Student: A phenylalanine sits among charged residues on a helix of our target, an ArpU family transcriptional regulator. How does the nanobody binder meet that surface?

Target sequence: MQQLAFMDIELDKETRRKAEKLLSSYRNLDAIIKTQELEIAPKMTINYEPSESQRGNQFYSDTEQVVMLRERVDFNKLTKEKLHRIYNSLKPIQRQIWDLRYCDGMTDSYVYNELELTDRAYYRLKREMIAIVAEAFCLS

Starting nanobody: QLQLVESGGGLVQAGGSMRLSCAASRNISSDIMGWHRQAPGKQRELVAKISGTYTTFADSVKGRFTISRDNTKNTVYLQMNSLKVEDTAVYYCAAFDFVRFEIYWGQGTQVTVSS

Structure prediction before any mutation:
Amino acid sequence: MQQLAFMDIELDKETRRKAEKLLSSYRNLDAIIKTQELEIAPKMTINYEPSESQRGNQFYSDTEQVVMLRERVDFNKLTKEKLHRIYNSLKPIQRQIWDLRYCDGMTDSYVYNELELTDRAYYRLKREMIAIVAEAFCLS
Amino acid sequence: QLQLVESGGGLVQAGGSMRLSCAASRNISSDIMGWHRQAPGKQRELVAKISGTYTTFADSVKGRFTISRDNTKNTVYLQMNSLKVEDTAVYYCAAFDFVRFEIYWGQGTQVTVSS
Repeated sequence: MQQLAFMDIELDKETRRKAEKLLSSYRNLDAIIKTQELEIAPKMTINYEPSESQRGNQFYSDTEQVVMLRERVDFNKLTKEKLHRIYNSLKPIQRQIWDLRYCDGMTDSYVYNELELTDRAYYRLKREMIAIVAEAFCLS
Repeated sequence: QLQLVESGGGLVQAGGSMRLSCAASRNISSDIMGWHRQAPGKQRELVAKISGTYTTFADSVKGRFTISRDNTKNTVYLQMNSLKVEDTAVYYCAAFDFVRFEIYWGQGTQVTVSS
């Protein structure tokens, strides 16, 4: 992964956007997962009997809805775990870039001035980080 | 936002083969794509998933089914061989979207395996 980031000067615009969206979402995934888990709990505690007609092709049973909601939660937990592993594998300076640029939403110029980086060093470190995410999620 | 349309289902004799297709309304190269099925009176279950180069299969179909995708056509395929009556179900395509943290489902296609 790091050798690819060294050698890959440019990602296409769509791949970069997807990777940056994942970076921006990292701090919020715990809240998203917790909210989604709450959507499951009331259905599991209130009614165990089928409550709807089995003949409608647009209705799911309460059990089927729980299974589908659980799949979404499990998928988002996997996404969080992958991002967490990437975050911990980065250089300390890249984790600071991630925190300021993507978690806190600061501008590029704010971040490289705050971290006392030249713009060239900043954008090189940022491109490397984006490429690692893109590879880990098969975005290209 | 993402629309999935399954096709290729129908009636087939036991021991036969069938290929299902799932056309997506956008590029799916970054998604985990999968097939689930639901037999009458049973819960929907995973059949196959593809993520990057890795594939995963339910034990009941391992060795008989394969999954592939053509990212240039935004299409996922399920090749089903050595079909059994127990494979009779509605088959659903699913897309696991890392960007939106959602799963999108198709409307399903019926597969009926007669003895």

Tutor: Every structure and binding effect here is computed rather than measured. Numbering runs sequentially along each chain, without an antibody scheme. That phenylalanine is target F75, and the binder's CDR3 loop rests F96 and F98 against it. Nearby, binder I103 lies against target E71 and R72, while binder E102 forms a salt bridge with R72.

Student: Is the binder predicted to be weaker or stronger with E102D?

Tutor: Stronger. Aspartate keeps the negative charge on a shorter side chain, preserving the bridge while also resting against target R72. The pose shifts: binder S30 presses against target K18, binder D31 pairs with that lysine, and binder S51 hydrogen-bonds to the target's F137 backbone. Binder V99 and F101 lose touch with target K18 and T79, respectively. The benefit may come from this repositioning. E102D enters the working design.

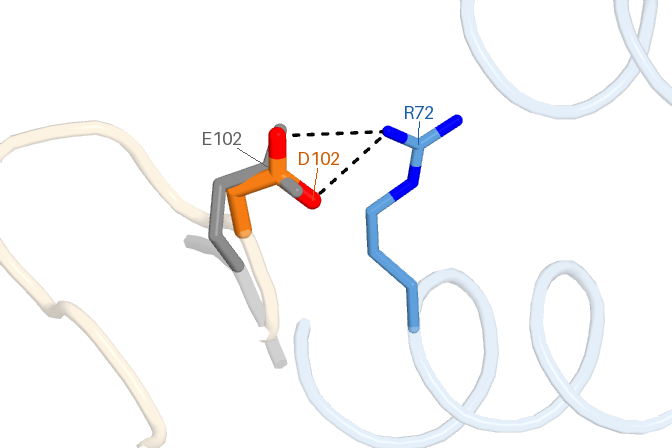
E102D beside target R72, with the old side chain gray, the new one orange and target residues blue. The close-ups each come from a single predicted structure, whose polar contacts are dashed; a bond that most other predictions lack is treated as absent in the text.

Student: Does I32L hurt or help predicted binding?

Tutor: It helps. In CDR1, the binder's isoleucine only grazes target F137, whereas leucine settles against target F75. The two are equally large, but leucine branches farther from the backbone, which probably suits the approach to that ring. The mutation is kept.

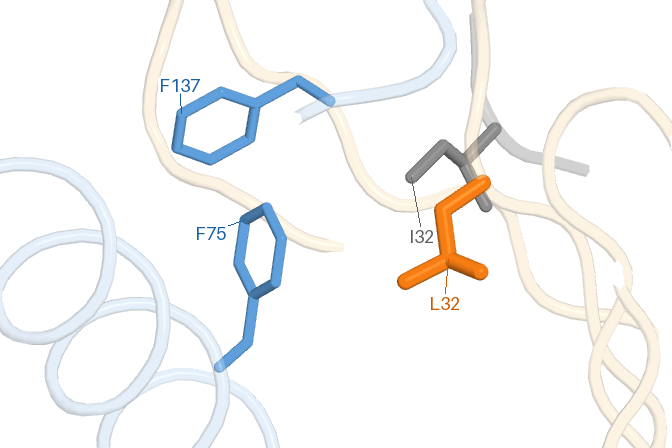
I32L with target F75 and F137.

Student: Does binding survive S51D intact?

Tutor: No, it is predicted to weaken. This CDR2 position trades a contact with target C138 for a salt bridge to target K82. Elsewhere, binder D31 loses its bridge to target K18, and binder F98 leaves target L22 and L139. In this setting, those losses may outweigh the new charge pair. The working design keeps S51.

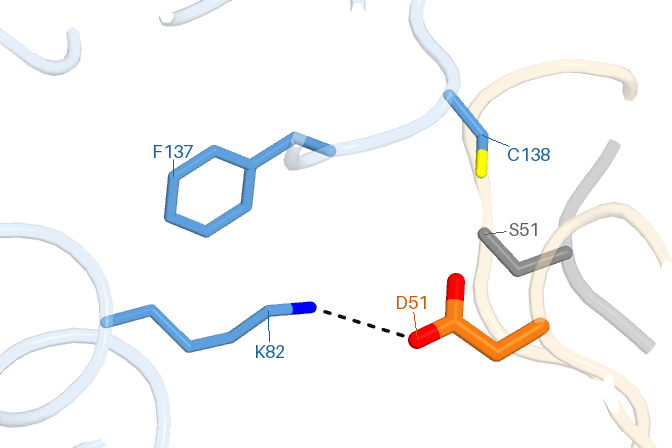
S51D with target K82, F137 and C138.

Student: What consequence does F98L + D102E + I103E have?

Tutor: Predicted binding becomes far weaker. In the working design, F98 nestles among target L22, F75, F137 and L139, D102 bridges to target R55 and R72, and I103 lies along target E71 and R72. This candidate cannot be placed reliably, so its contacts are unknown. Lost hydrophobic packing is plausible, but no single mutation can take the blame, and the set is dropped.

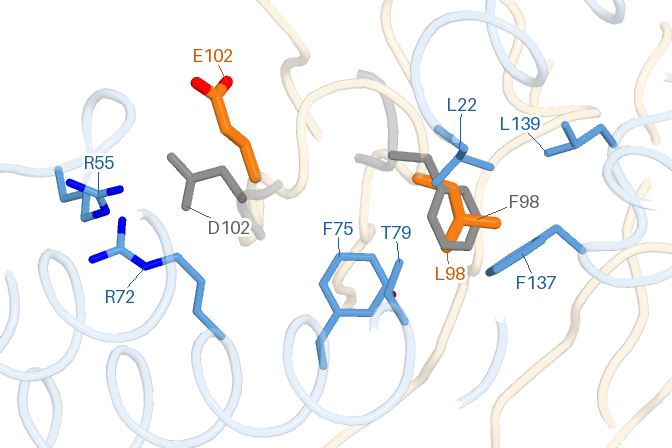
F98L + D102E, laid onto the earlier design's pose, with target L22, R55, R72, F75 and F137.

Student: Weaker or stronger with G52Y?

Tutor: Weaker, by prediction. This CDR2 glycine only brushes target C138, and the much larger tyrosine does no more, so the contacts don't explain the result. Glycine permits backbone shapes that other residues resist, which might matter here. G52 stays.

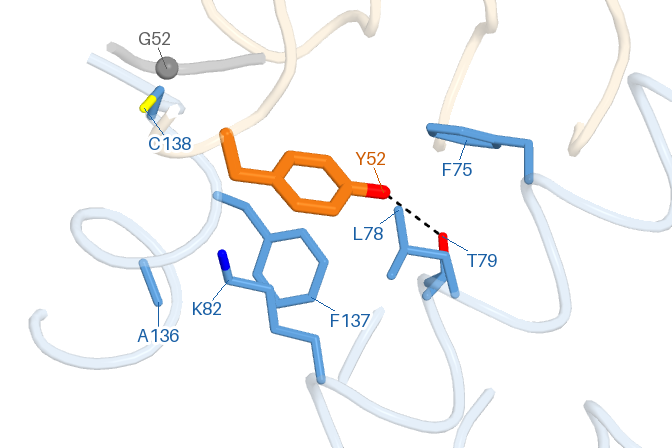
G52Y, with the old binder laid onto the new pose, near target K82, F137 and C138.

Student: Tell me whether V99R hurts or helps.

Tutor: It hurts predicted binding badly. The CDR3 valine rests against target K21, and with arginine no dependable binding arrangement emerges. A long, positive side chain is probably unwelcome beside target R17, K18 and K21, and may also fit poorly where compact valine sits. V99 stays.

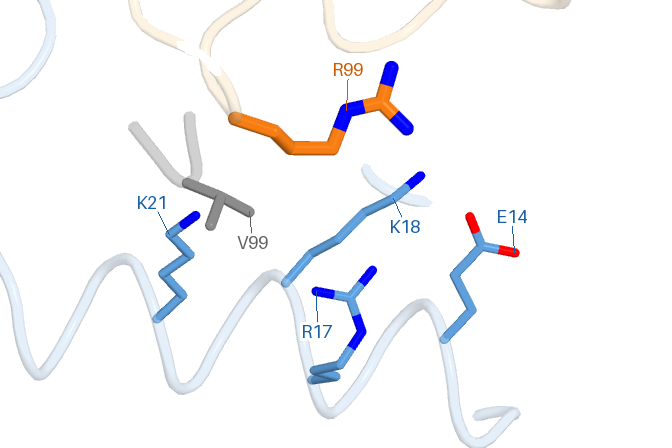
V99R with target E14, R17, K18 and K21.

Student: Does binding come through S51D + F101A + D102E intact?

Tutor: Yes, and it is predicted to improve greatly. Binder F101 has been touching target L22, S25, L29, I32 and N76, with backbone hydrogen bonds to target Q36 and N76. Alanine gives those up and instead makes a backbone hydrogen bond to target R72. Binder D51 exchanges the serine's C138 contact for a bridge to target K82, and E102 bridges to target R72 but not R55.

The pose shifts, with binder S30 and D31 releasing target K18 while binder F98 gains target L78, T79 and K82. Removing one bulky ring may let the other seat better, but the mutations come together and none earns sole credit. All three enter the working design, including S51D, which fares worse on its own.

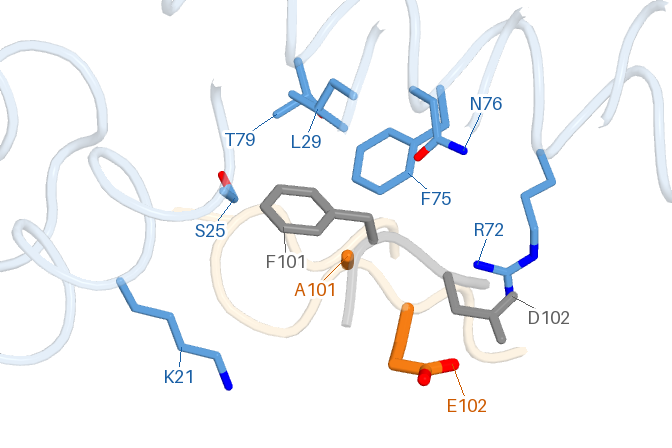
F101A + D102E with target S25, L29, R72, F75 and N76.

Student: What does F98I do to binding?

Tutor: It becomes far weaker in the prediction. The binder's ring now lies among target F75, L78, T79, K82 and F137, and the isoleucine candidate has no trustworthy placement. Isoleucine is hydrophobic too, but its smaller, branched shape probably cannot replace a broad, flat ring. F98 stays.

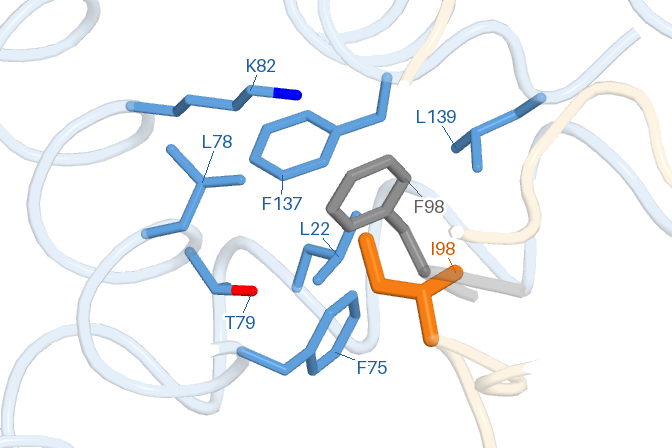
F98I with target F75, L78, T79, K82 and F137.

Student: Is the binder weaker or stronger with E102A?

Tutor: Neither, as predicted binding is about the same. The salt bridge to target R72 disappears and alanine merely skims target F75, while framework R44 of the binder gains contact with target M68. That gain may compensate, or the bridge may be worth little, as is common where water competes for the charges. The working design retains E102.

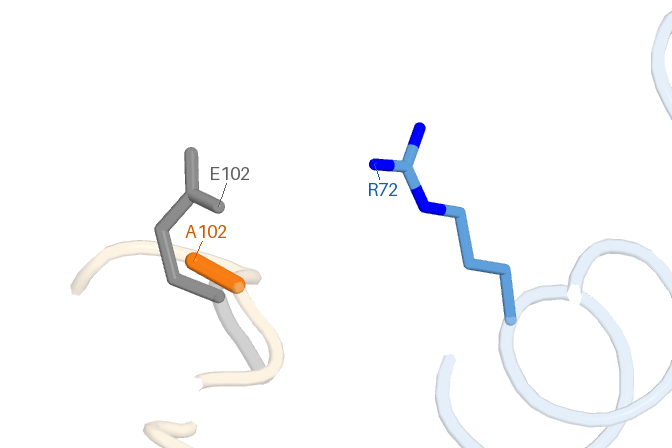
E102A beside target R72.

Student: Does I103L help or hurt?

Tutor: It sharply hurts modelled binding. This CDR3 isoleucine leans on target R72 and F75, but with leucine the binder's position becomes uncertain. Size and hydrophobicity hardly change, so isoleucine's branch near the backbone seems to matter, for either the fit or the loop's shape. The same swap is favorable at binder position 32, so each site needs judging separately. I103 stays.

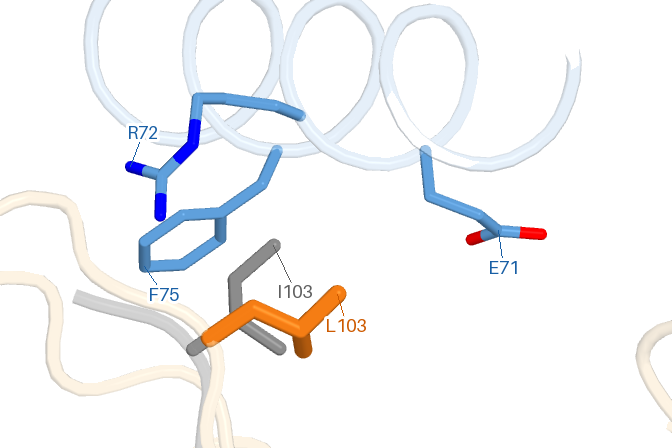
I103L, laid onto the earlier design's pose, with target E71, R72 and F75.

Student: Does binding survive V99Q intact?

Tutor: No, it is expected to weaken greatly. Valine here touches target K18, K21 and L22, and the glutamine candidate finds no convincing pose. Glutamine is neutral, so charge repulsion cannot explain both this and V99R. More likely, the spot favors a compact nonpolar group against the leucine and the lysines' hydrocarbon stems. V99 is retained.

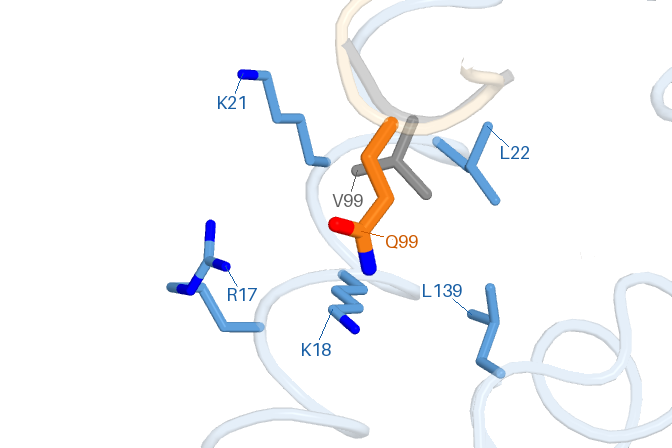
V99Q, laid onto the earlier design's pose, with target K18, K21 and L22.

Student: What consequence does R100E have?

Tutor: Predicted binding becomes stronger. The CDR3 arginine scarcely reaches target K21, whereas glutamate forms a salt bridge with it. Reversing the charge probably turns repulsion into attraction. The same lysine thus offers a packing surface to binder V99 and a charge to its neighbor. R100E joins the working design.

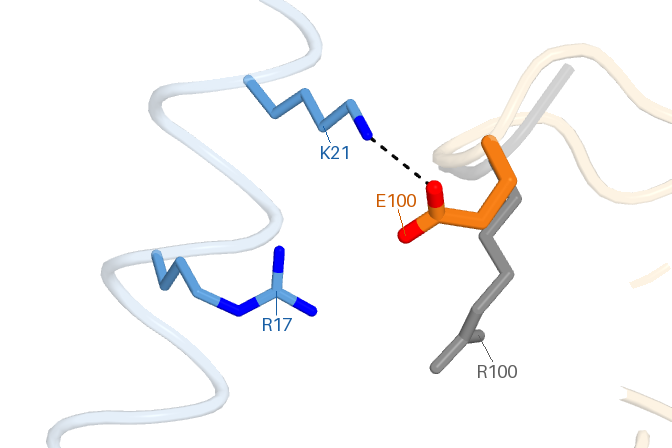
R100E with target R17 and K21.

Student: Weaker or stronger with F98L?

Tutor: Far weaker, as computed. Phenylalanine still occupies the patch of target F75, L78, T79, K82 and F137, and leucine leaves the complex without a reliable arrangement. Together with F98I, this suggests that a smaller aliphatic group falls short wherever it branches. F98 stays.

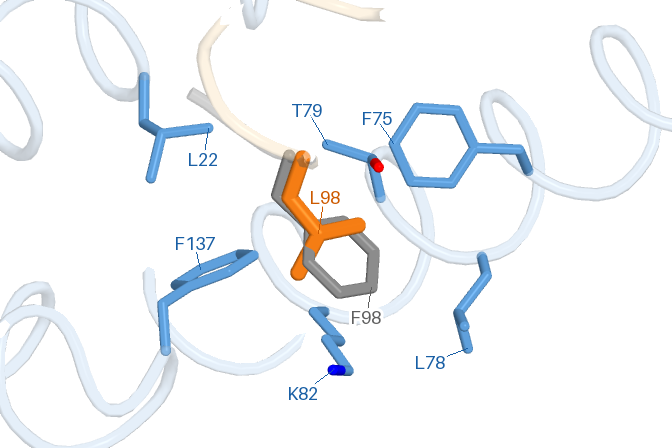
F98L with target F75, L78, T79, K82 and F137.

Student: Does S30F hurt or help?

Tutor: It hurts predicted binding greatly. The CDR1 serine sits against L139 in a target loop. Phenylalanine contacts target C138 instead, and binder S29 loses its hydrogen bond to the C138 backbone. The bulky ring may disturb the close approach of the two loops. S30 stays.

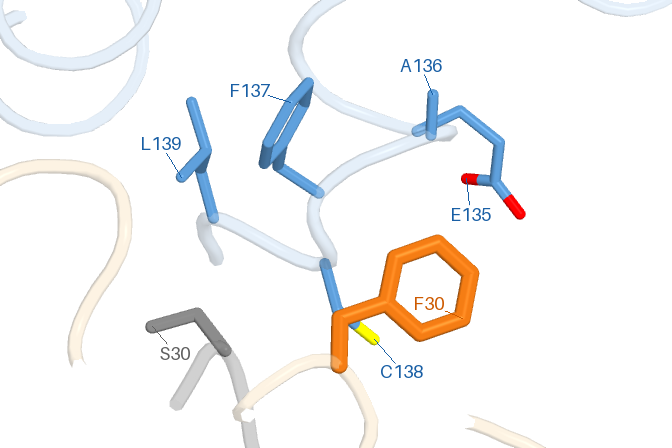
S30F with target F137, C138 and L139.

Student: Is binding intact after F98Y + E100R + I103E?

Tutor: No, it is predicted to weaken severely. The working design has F98 in the patch between target F75 and F137, E100 paired with target K21, and I103 against target E71 and R72. This candidate has no credible pose to compare. It adds a hydroxyl to the ring, undoes a favorable charge reversal and puts an acid near target E71. Any of these could contribute, so tyrosine alone remains untested. None is carried forward.

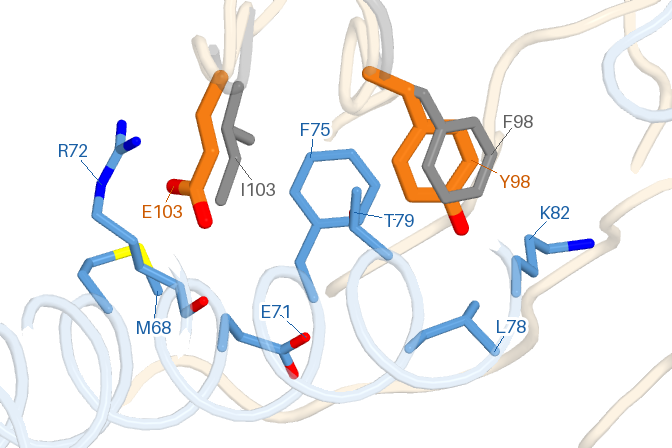
F98Y + I103E, laid onto the earlier design's pose, with target E71, R72, F75, L78 and K82.

Student: Which design ranks best overall?

Tutor: The one with I32L + S51D + R100E + F101A, with position 102 back at its starting glutamate. It is predicted to bind far better than the start, and its interface is modelled with confidence.

Final nanobody: QLQLVESGGGLVQAGGSMRLSCAASRNISSDLMGWHRQAPGKQRELVAKIDGTYTTFADSVKGRFTISRDNTKNTVYLQMNSLKVEDTAVYYCAAFDFVEAEIYWGQGTQVTVSS

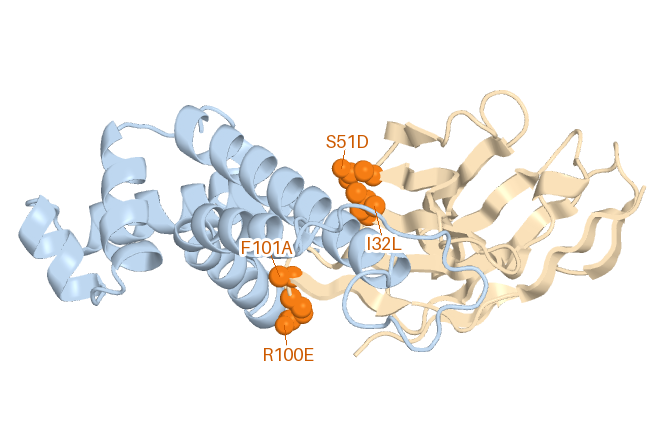
The whole final complex, with the target pale blue, the binder pale orange and side chains that differ from the start as orange spheres.

Student: So what does this target want from a binder?

Tutor: The predictions favor a precisely shaped hydrophobic center in CDR3: phenylalanine at 98 against target F75, L78 and F137, valine at 99 against target K18, K21 and L22, and isoleucine at 103 along target E71 and R72. Binder F96 and W105 add packing on target F75 and M68, and leucine is preferred to isoleucine at binder position 32.

Around that center, they favor complementary charges, most clearly binder E100 facing target K21. Binder R44 and K49 also pair with target E64 and E71, though their contributions are untested, while the bridge from binder E102 appears dispensable. Binder D51 facing target K82 is favored only in combination with A101 and E102.

They disfavor smaller aliphatic residues at binder position 98, long polar ones at 99, positive charge at 100, even leucine at 103, and bulky rings at 30 and 52, where the binder approaches the target's loop.